The target was a NADAR domain-containing protein.

Target sequence: MEKFTFFWRTASPFSQWHPADFTVNGISYTSAEQYMMHQKALLFGDQAIADKILKASSASVQKKLGRQVAGFNQEIWEANCKRIVYEGNHAKFTQNEDLLAALLATRGTTLVEASPDDRIWGVGLAEEDPRIRHRRTWRGTNWLGEILTRLRDEIGSD

Starting minibinder sequence: RRREEEEVAKKLKRKAPKLYEELKKAFEENGLSVEKLYEFLKEYKDVDIEDEEDIFEDADAFIAKQQ

The predicted pose of the binder on its target:
């Protein structure tokens, strides 16, 4: 029987918006969201937006800047976004001992983003919705939850 | 004292008084000064506030960072 760990919103260590300091290739980030939006801008060659994303301190501003990336192509983004999210979260959790401990404590469960409004990264359901308890009734693909579950199992190879 | 930060806060208080009071309450409940609230608000100087949930999420992140 599959067991779930539900998470949603910034207070959760598993949220892309949760504050976390980490570095990737010599560049410092303050959240997984900042990494994701910065890599999106670089993927499409928008250096001006990339620079602004690194200077913004709030995740909502970083998200809005990511919507302004010039030359955006949905197919190219979809081909790269899971790798980018995995890379950012790998750095986030391996460079922050308290966050790594929180991730490893979910061992034996599948992480599930209980976001009622996100059907791609989350399941399109709030935690209180009874449909969230079975994969067959989810309304989203839970890409973030699946990435984090795989990351946890790869880091914690037993 | 940052006058620019105070002016951003006054603008938000006029445009979205309920949002401002809820943010002020969240900061107070976490033992944070009004100066910290103003520091948080300065990034929204020229940003239209169309999604109040995003701003509350930003506030949660800021507050958590203050430990």
């Amino acid at each position: 029987m599959e067991k779930f760990t539900f998470f949603w919103r910034t207070a959760s260590p598993f949220s892309q918006w949760h504050p976390a300091d980490f570095t990737v290739n010599g560049i410092s980030y303050t959240s997984a969201e900042q990494y994701m939006m910065h890599q999106k801008a670089l993927l499409f060659g928008d250096q001006a937006i990339a620079d602004k994303i690194l200077k913004a301190s709030s995740a909502s501003v970083q998200k809005k800047l990511g919507r302004q990336v010039a030359g955006f192509n949905q197919e190219i983004w979809e081909a790269n976004c899971k790798r980018i999210v995995y890379e950012g979260n790998h750095a986030k959790f391996t460079q922050n001992e308290d966050l790594l401990a929180a991730l490893l404590a979910t061992r034996g469960t599948t992480l599930v983003e209980a976001s009622p409004d996100d059907r791609i990264w989350g399941v399109g359901l709030a935690e209180e919705d009874p449909r969230i308890r079975h994969r067959r009734t989810w309304r989203g693909t839970n890409w973030l939850g699946e990435i984090l579950t795989r990351l946890r199992d790869e880091i914690g190879s037993d | 004292r940052r006058r620019e930060e105070e002016e951003v806060a006054k603008k938000l208080k006029r445009k979205a008084p309920k949002l401002y009071e809820e943010l002020k309450k969240a900061f107070e409940e976490n033992g944070l000064s009004v100066e910290k609230l103003y520091e948080f608000l300065k990034e929204y100087k020229d940003v239209d506030i169309e999604d109040e949930e995003d701003i509350f999420e930003d506030a949660d992140a800021f507050i958590a960072k203050q430990q």

All structures were predicted, and each effect was inferred by comparing computed interfaces rather than by measurement.

The first design combined V8A in binder helix 1 with A64I in helix 4. Neither original residue had assignable contacts, because the starting binder could not be placed reliably on the target. The pair was predicted to improve binding greatly, and this design became the current lead. Binder Ile64 lay against target Thr10 and Pro19, while binder Ala8 made no consistent contact. The larger hydrophobic side chain may have anchored helix 4, although the edits were not tested separately.

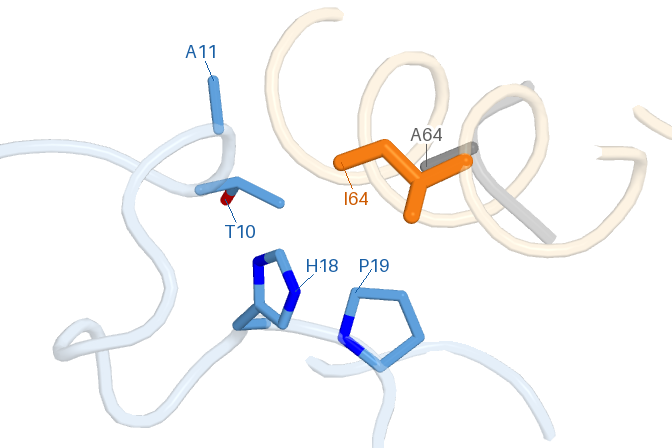
A64I near target Thr10, Ala11, His18 and Pro19, with the old side chain in gray, the new one in orange and target residues in blue. Throughout, dashed lines are the polar contacts of just the one model drawn; the text counts only contacts that most of the models share.

D60I replaced a helix 4 aspartate that rested on target Thr10. Against the current lead, the variant won on predicted affinity, and the edit was carried forward. Binder Ile60 reached both Thr10 and Ala11 of the target, small uncharged residues that plausibly suited an aliphatic neighbor better than a carboxylate. Elsewhere, binder Asp51 gained a salt bridge with target Lys64, and binder Glu43 lost contacts with target Ser57, Ser58 and Val61.

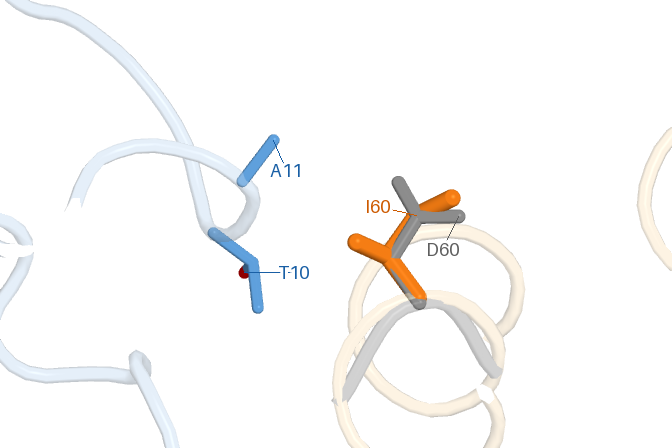
D60I beside target Thr10 and Ala11.

E50D shortened a binder loop residue that had no persistent target contact. According to the prediction, it left the binder no better or worse at holding the target, and it was not kept. Binder Asp50 formed a salt bridge with target Lys64 while binder Asp51 lost its own, so one ion pair apparently just replaced another.

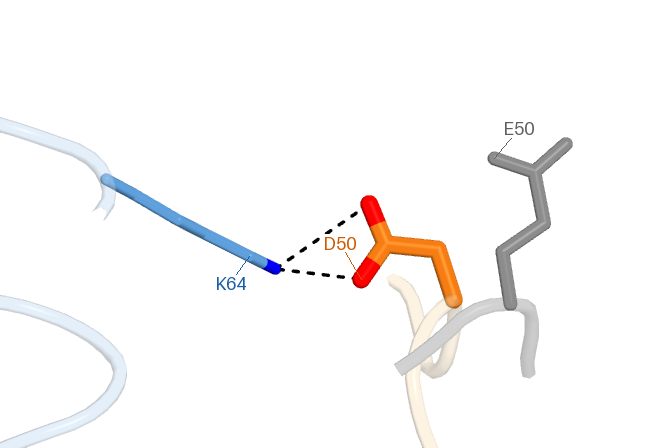
E50D with target Lys64.

E43S, E53L and D54Q removed three binder acids. In the loop, Glu43 had hydrogen-bonded to target Ser57. In helix 4, Glu53 had paired with target Arg9 while lying near the like-charged target Asp117, and Asp54 had contacted target Trp17 and paired with target Lys63. The combination was expected to impair binding severely. Binder Ser43 made no lasting contact, Leu53 only grazed target Arg9, and Gln54 retained just the contact with target Trp17. Losing two salt bridges and a hydrogen bond likely outweighed any relief of repulsion.

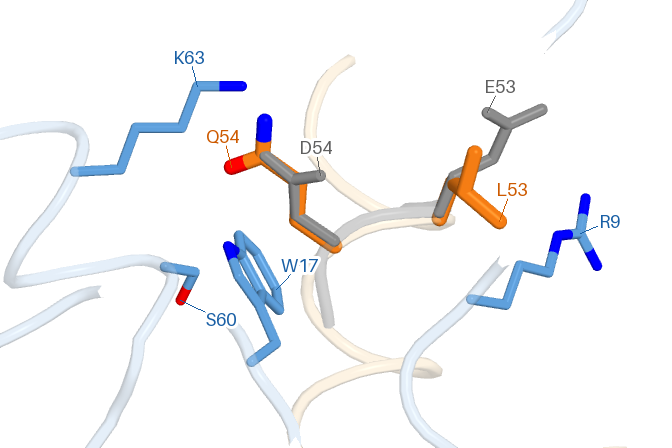
D54Q and E53L with target Arg9, Trp17, Ser60 and Lys63.

D54E and A59M were both in helix 4, where Asp54 engaged target Trp17 and Lys63 and Ala59 had no regular partner. The variant tied with the current lead on predicted affinity and was set aside. Binder Glu54 preserved the packing and the salt bridge, suggesting that either acid could serve, and Met59 stayed off the target. Binder Glu43 gained contacts with target Ala56 and Ser57, while binder Asp51 lost its salt bridge.

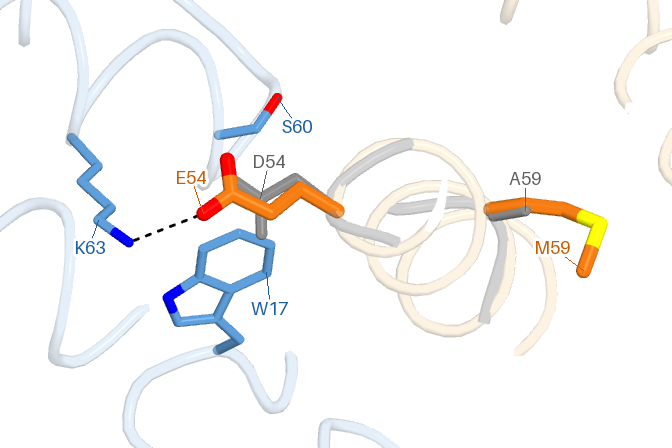
D54E and A59M, shown with target Trp17, Ser60 and Lys63.

The next design carried D51N, D54Y and E57R. Binder Asp51 and Asp54 had paired with target Lys64 and Lys63, respectively. Glu57, in helix 4, had lain against target Arg9, Thr10 and Trp17, forming a salt bridge with Arg9 and hydrogen bonds to the side chain and backbone of Thr10. In the prediction, these edits made the binder much worse at holding the target. Binder Asn51 disengaged, Tyr54 touched target Trp17, Ser60 and Lys63, and Arg57 kept only target Trp17. All three salt bridges were gone, and an arginine near target Arg9 may have added repulsion.

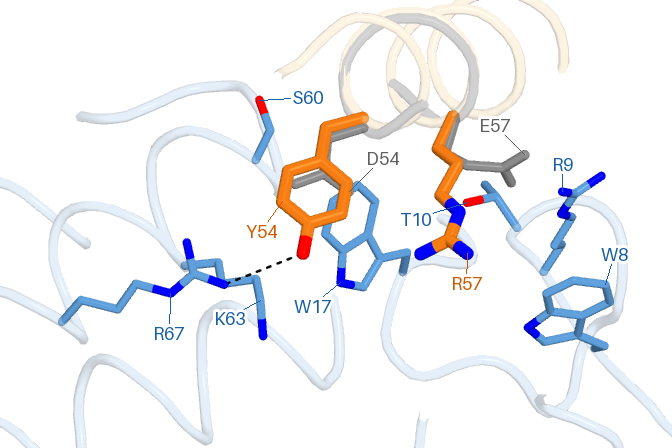
E57R and D54Y with target residues including Arg9, Thr10, Trp17 and Lys63.

D58T, I64T and K65L all altered helix 4. Binder Asp58 had sat against target Ser58 and Ser60, hydrogen-bonding to the Ser60 side chain and the backbone of Ala59 and Ser60. Binder Ile64 had touched target His18 and Pro19, and binder Lys65 also touched that proline. Together the edits were predicted to weaken binding drastically. The variant could not be placed reliably, so no new contacts could be assigned. Polar and hydrophobic contacts had been disturbed at once, leaving the cause unresolved.

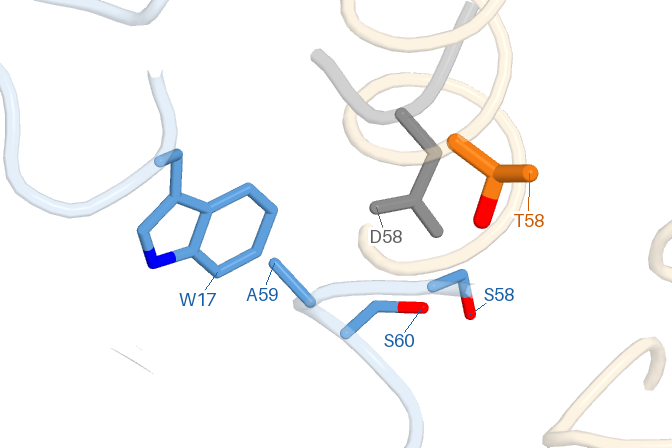
D58T, overlaid on the current lead's pose, with target Trp17, Ser58, Ala59 and Ser60.

D58H alone changed the binder aspartate that hydrogen-bonded to target Ala59 and Ser60. Against the current lead, the variant lost heavily on predicted affinity. Binder His58 touched target Ser58 but made none of those hydrogen bonds, and the salt bridge from binder Asp51 also disappeared. Target Ala59 and Ser60 begin a helix, where exposed backbone NH groups favor a carboxylate, and histidine was likely a poor substitute.

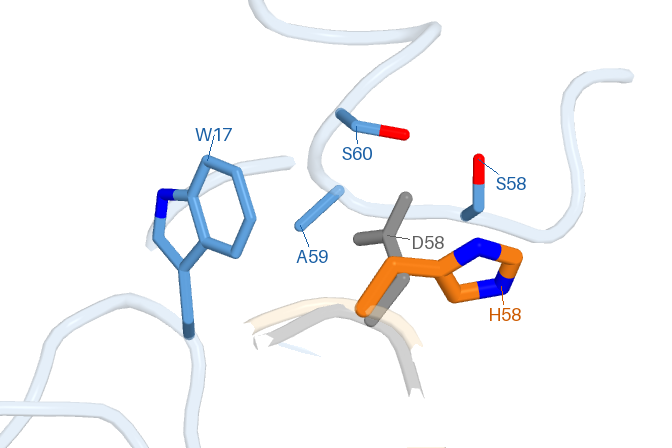
D58H beside target Trp17, Ser58, Ala59 and Ser60.

D58Y put an aromatic ring in place of the same hydrogen-bonding aspartate. According to the prediction, it made the binder far worse at holding the target. Binder Tyr58 leaned on target Trp17 and Ser60, and binder Ile64 picked up target Thr10. The added packing apparently could not replace the hydrogen bonds at the helix end.

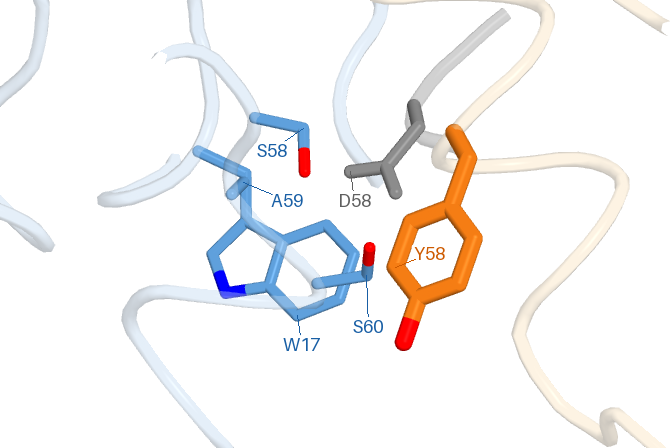
D58Y with target Trp17, Ser58, Ala59 and Ser60.

E53I and D54Q neutralized the binder acids paired with target Arg9 and Lys63. The edits were predicted to impair binding. Binder Ile53 had no stable contact, and Gln54 remained on target Trp17 without a salt bridge, so lost charge pairing was the likely cause. The drop was smaller than in the related design containing E43S, although the residue at binder position 53 also differed.

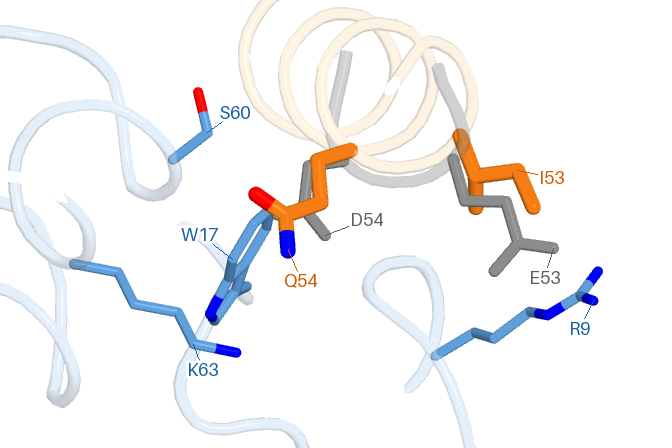
D54Q and E53I near target Arg9, Trp17, Ser60 and Lys63.

Y44V changed a binder loop tyrosine that brushed target Ser58 and Ser60, and A61W enlarged a helix 4 alanine resting on target Pro19. The variant lost to the current lead on predicted affinity. Binder Val44 was out of contact, while Trp61 stayed on target Pro19 and hydrogen-bonded to the backbone of target Thr30. Binder Lys65 also gained a salt bridge with target Asp21. These mostly added contacts did not explain the decline.

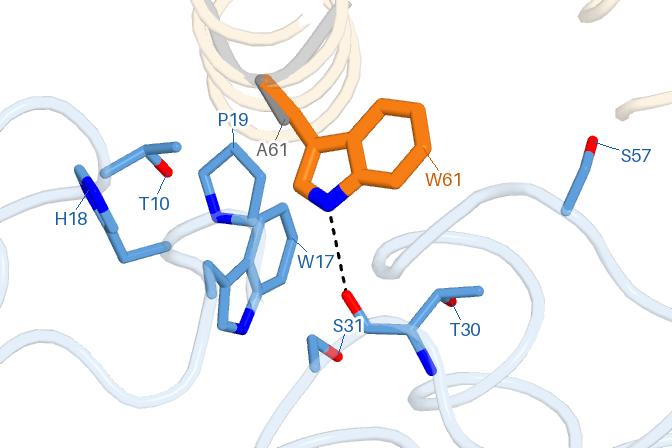
A61W among target residues including Trp17, His18, Pro19 and Thr30.

E53D, D58E and A61V were conservative edits to the binder residues facing target Arg9, the Ser58 to Ser60 segment and Pro19, respectively. The binder was predicted to become much worse at holding the target. Its Asp53 no longer reached target Arg9, whereas Glu58 kept the helix-end hydrogen bonds and Val61 stayed on target Pro19. Binder Phe56 gained contact with target Arg9, and binder Lys65 left Pro19. The altered side-chain lengths may have shifted helix 4, but no single edit could be blamed.

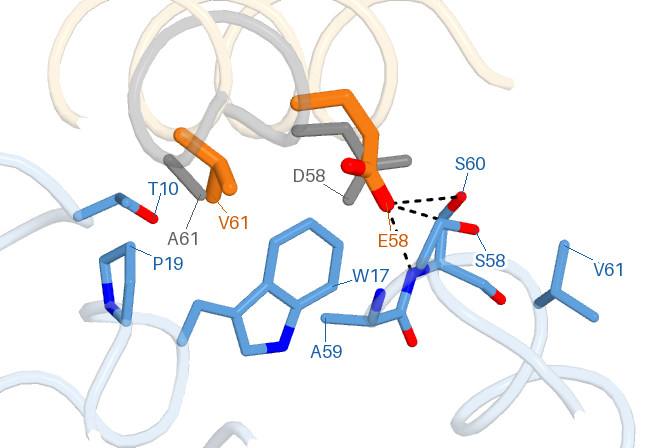
D58E and A61V with target residues including Trp17, Pro19, Ser58 and Ser60.

E43D, D54E and I60F changed the binder residues that met target Ser57, Trp17 and Lys63, and Thr10 and Ala11, respectively. The set was computed to impair binding greatly. Binder Asp43 and Glu54 reproduced the earlier contacts, but Phe60 lost target Ala11 and scarcely reached Thr10. Since D54E had appeared in a tied design, a poorly fitting phenyl ring was a plausible cause, though E43D could have contributed.

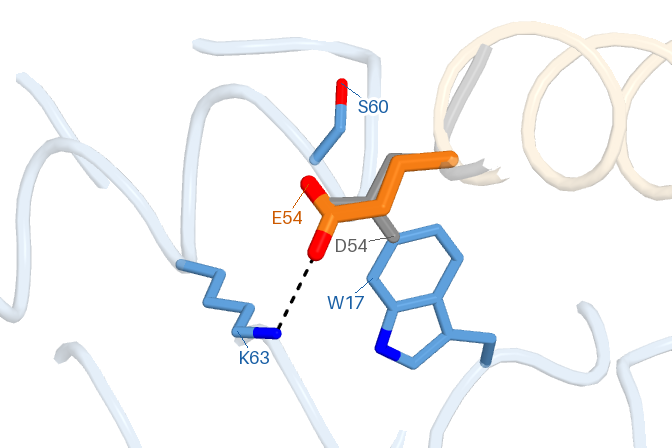
D54E with target Trp17, Ser60 and Lys63.

D51Y and D58N replaced the binder aspartates that paired with target Lys64 and hydrogen-bonded to target Ala59 and Ser60. Against the current lead, the variant lost by a wide margin on predicted affinity. Binder Tyr51 traded its salt bridge for packing and a hydrogen bond with target Arg67. Binder Asn58 kept the backbone hydrogen bonds, but bonded to target Ser58 instead of the Ser60 side chain. A neutral amide may have suited the helix end less well, although its effect was not isolated.

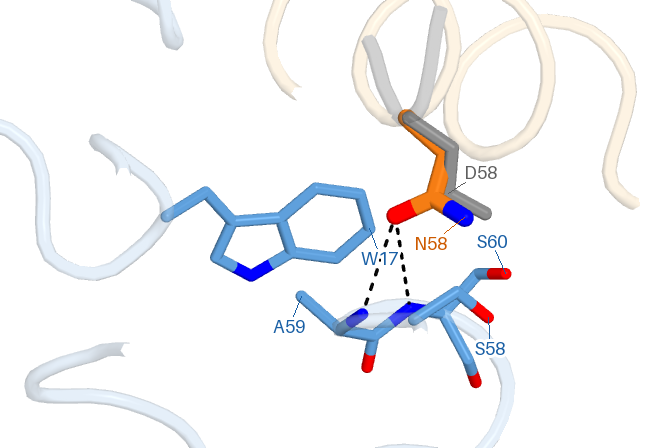
D58N beside target Trp17, Ser58, Ala59 and Ser60.

D58E, now alone, lengthened the binder acid at target Ser58, Ala59 and Ser60 by one methylene. According to the prediction, it left the binder far worse at holding the target. Binder Glu58 retained the hydrogen bonds, added one to target Ser58 and touched target Trp17, while binder Ile64 gained target Thr10. The contacts alone did not account for the loss. Taken with the other replacements, the result suggested that this site needed both the charge and the short reach of aspartate.

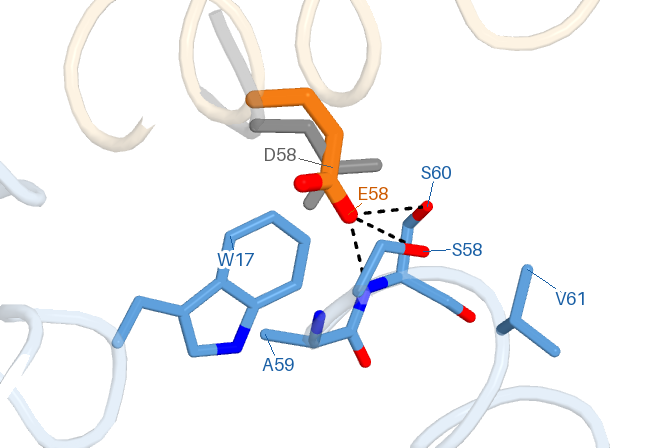
D58E with target Trp17, Ser58, Ala59, Ser60 and Val61.

L12F in helix 1 was combined with A59M and I60T in helix 4. Of the original binder residues, only Ile60 consistently touched the target, at Thr10 and Ala11. The combination was predicted to improve binding, and it became the current lead. Binder Thr60, β-branched like isoleucine, kept both contacts, while Phe12 and Met59 made none. As in the earlier design with A59M, binder Glu43 gained contacts with target Ala56 and Ser57, and binder Asp51 lost its salt bridge. That design had only tied, so these shifts did not clearly explain the gain, and no edit could be singled out.

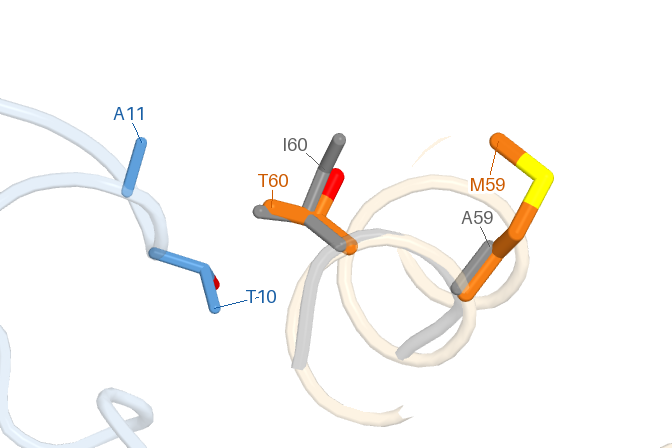
I60T and A59M, shown with target Thr10 and Ala11.

D48E and D54E lengthened two binder acids. Asp48, in the loop, had hydrogen-bonded through its backbone to target Lys64, and Asp54 had touched target Trp17 and Ser60 and paired with Lys63. The variant tied with the current lead on predicted affinity and was not adopted. Binder Glu48 kept the backbone bond, which presumably depended little on the side chain. Binder Glu54 lost only target Ser60, and binder Tyr44 gained a hydrogen bond to target Ser58.

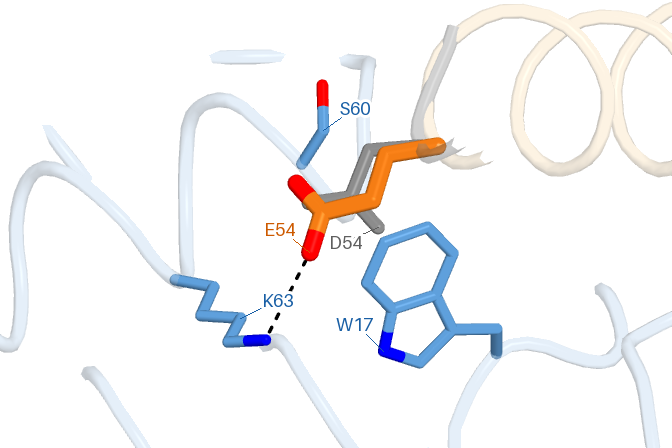
D54E near target Trp17, Ser60 and Lys63.

E57L and A61W altered the binder glutamate that lay against target Arg9, Thr10 and Trp17 and hydrogen-bonded to Thr10, along with the binder alanine on target Pro19. By the prediction, they made the binder much worse at holding the target. No dependable binding mode emerged. Leucine could not supply the glutamate's hydrogen bonds, and an earlier design with A61W had still docked, which pointed toward E57L without isolating it.

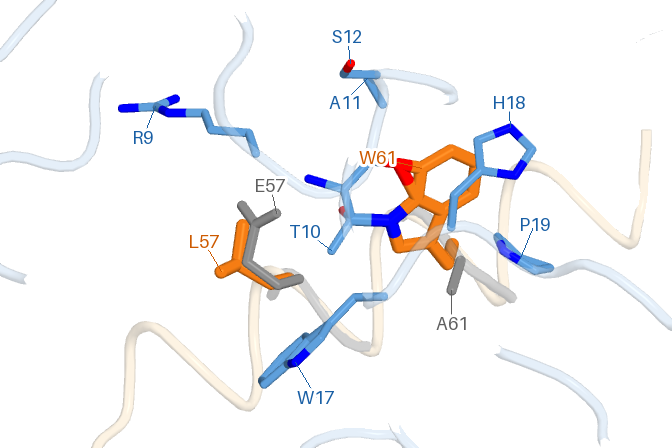
A61W and E57L with target residues including Arg9, Thr10, Trp17 and Pro19.

D54E was then made alone, at the binder aspartate contacting target Trp17, Ser60 and Lys63. It was predicted to make no difference to binding and was not retained. Binder Glu54 gave up target Ser60 but kept Trp17 and the salt bridge with Lys63, whose flexible side chain could presumably accommodate either acid.

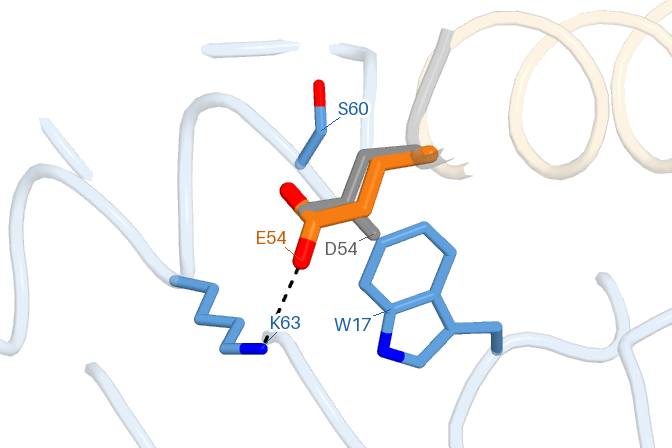
D54E alongside target Trp17, Ser60 and Lys63.

The best design overall carried V8A, L12F, A59M, D60T and A64I relative to the start. It had a confidently modelled interface and was predicted to bind far better than the starting binder.

Final sequence: RRREEEEAAKKFKRKAPKLYEELKKAFEENGLSVEKLYEFLKEYKDVDIEDEEDIFEDMTAFIIKQQ

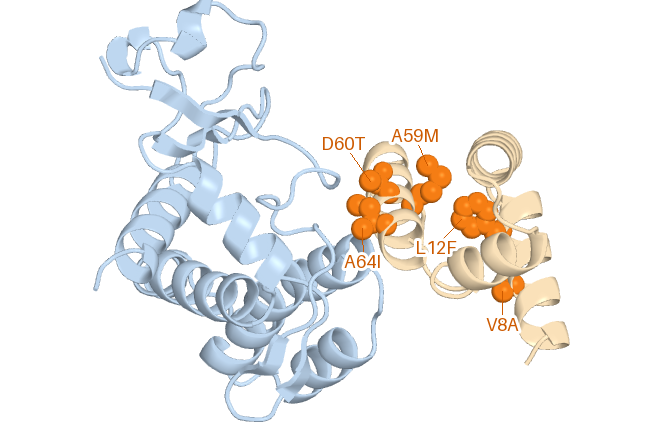
The whole final complex, with the target in pale blue, the binder in pale orange and side chains that differ from the start as orange spheres.

The predictions favored an acidic face on binder helix 4. The clearest requirement was aspartate at binder position 58, hydrogen-bonded to target Ala59 and Ser60; histidine, tyrosine and even glutamate were each strongly disfavored alone. Binder Glu57 on target Thr10 and Trp17, Glu53 opposite target Arg9, and either acid at position 54 opposite target Lys63 were also favored, although evidence against removing these acids came only from combined edits.

Further along the helix, the predictions favored compact packing: threonine or isoleucine at binder position 60 against target Thr10 and Ala11, and binder Ala61, Ile64 and Lys65 around target Pro19. In the binder loop, Glu43 engaged target Ala56, Ser57, Ser58 and Val61, and Val47 and the Asp48 backbone met target Lys64, whose salt bridge with binder Asp51 appeared dispensable. The predictions argued against neutralizing or reversing the helix 4 acids at positions 53, 54, 57 and 58, against changing the length of Asp58 and, more tentatively, against large aromatic residues at binder positions 60 and 61.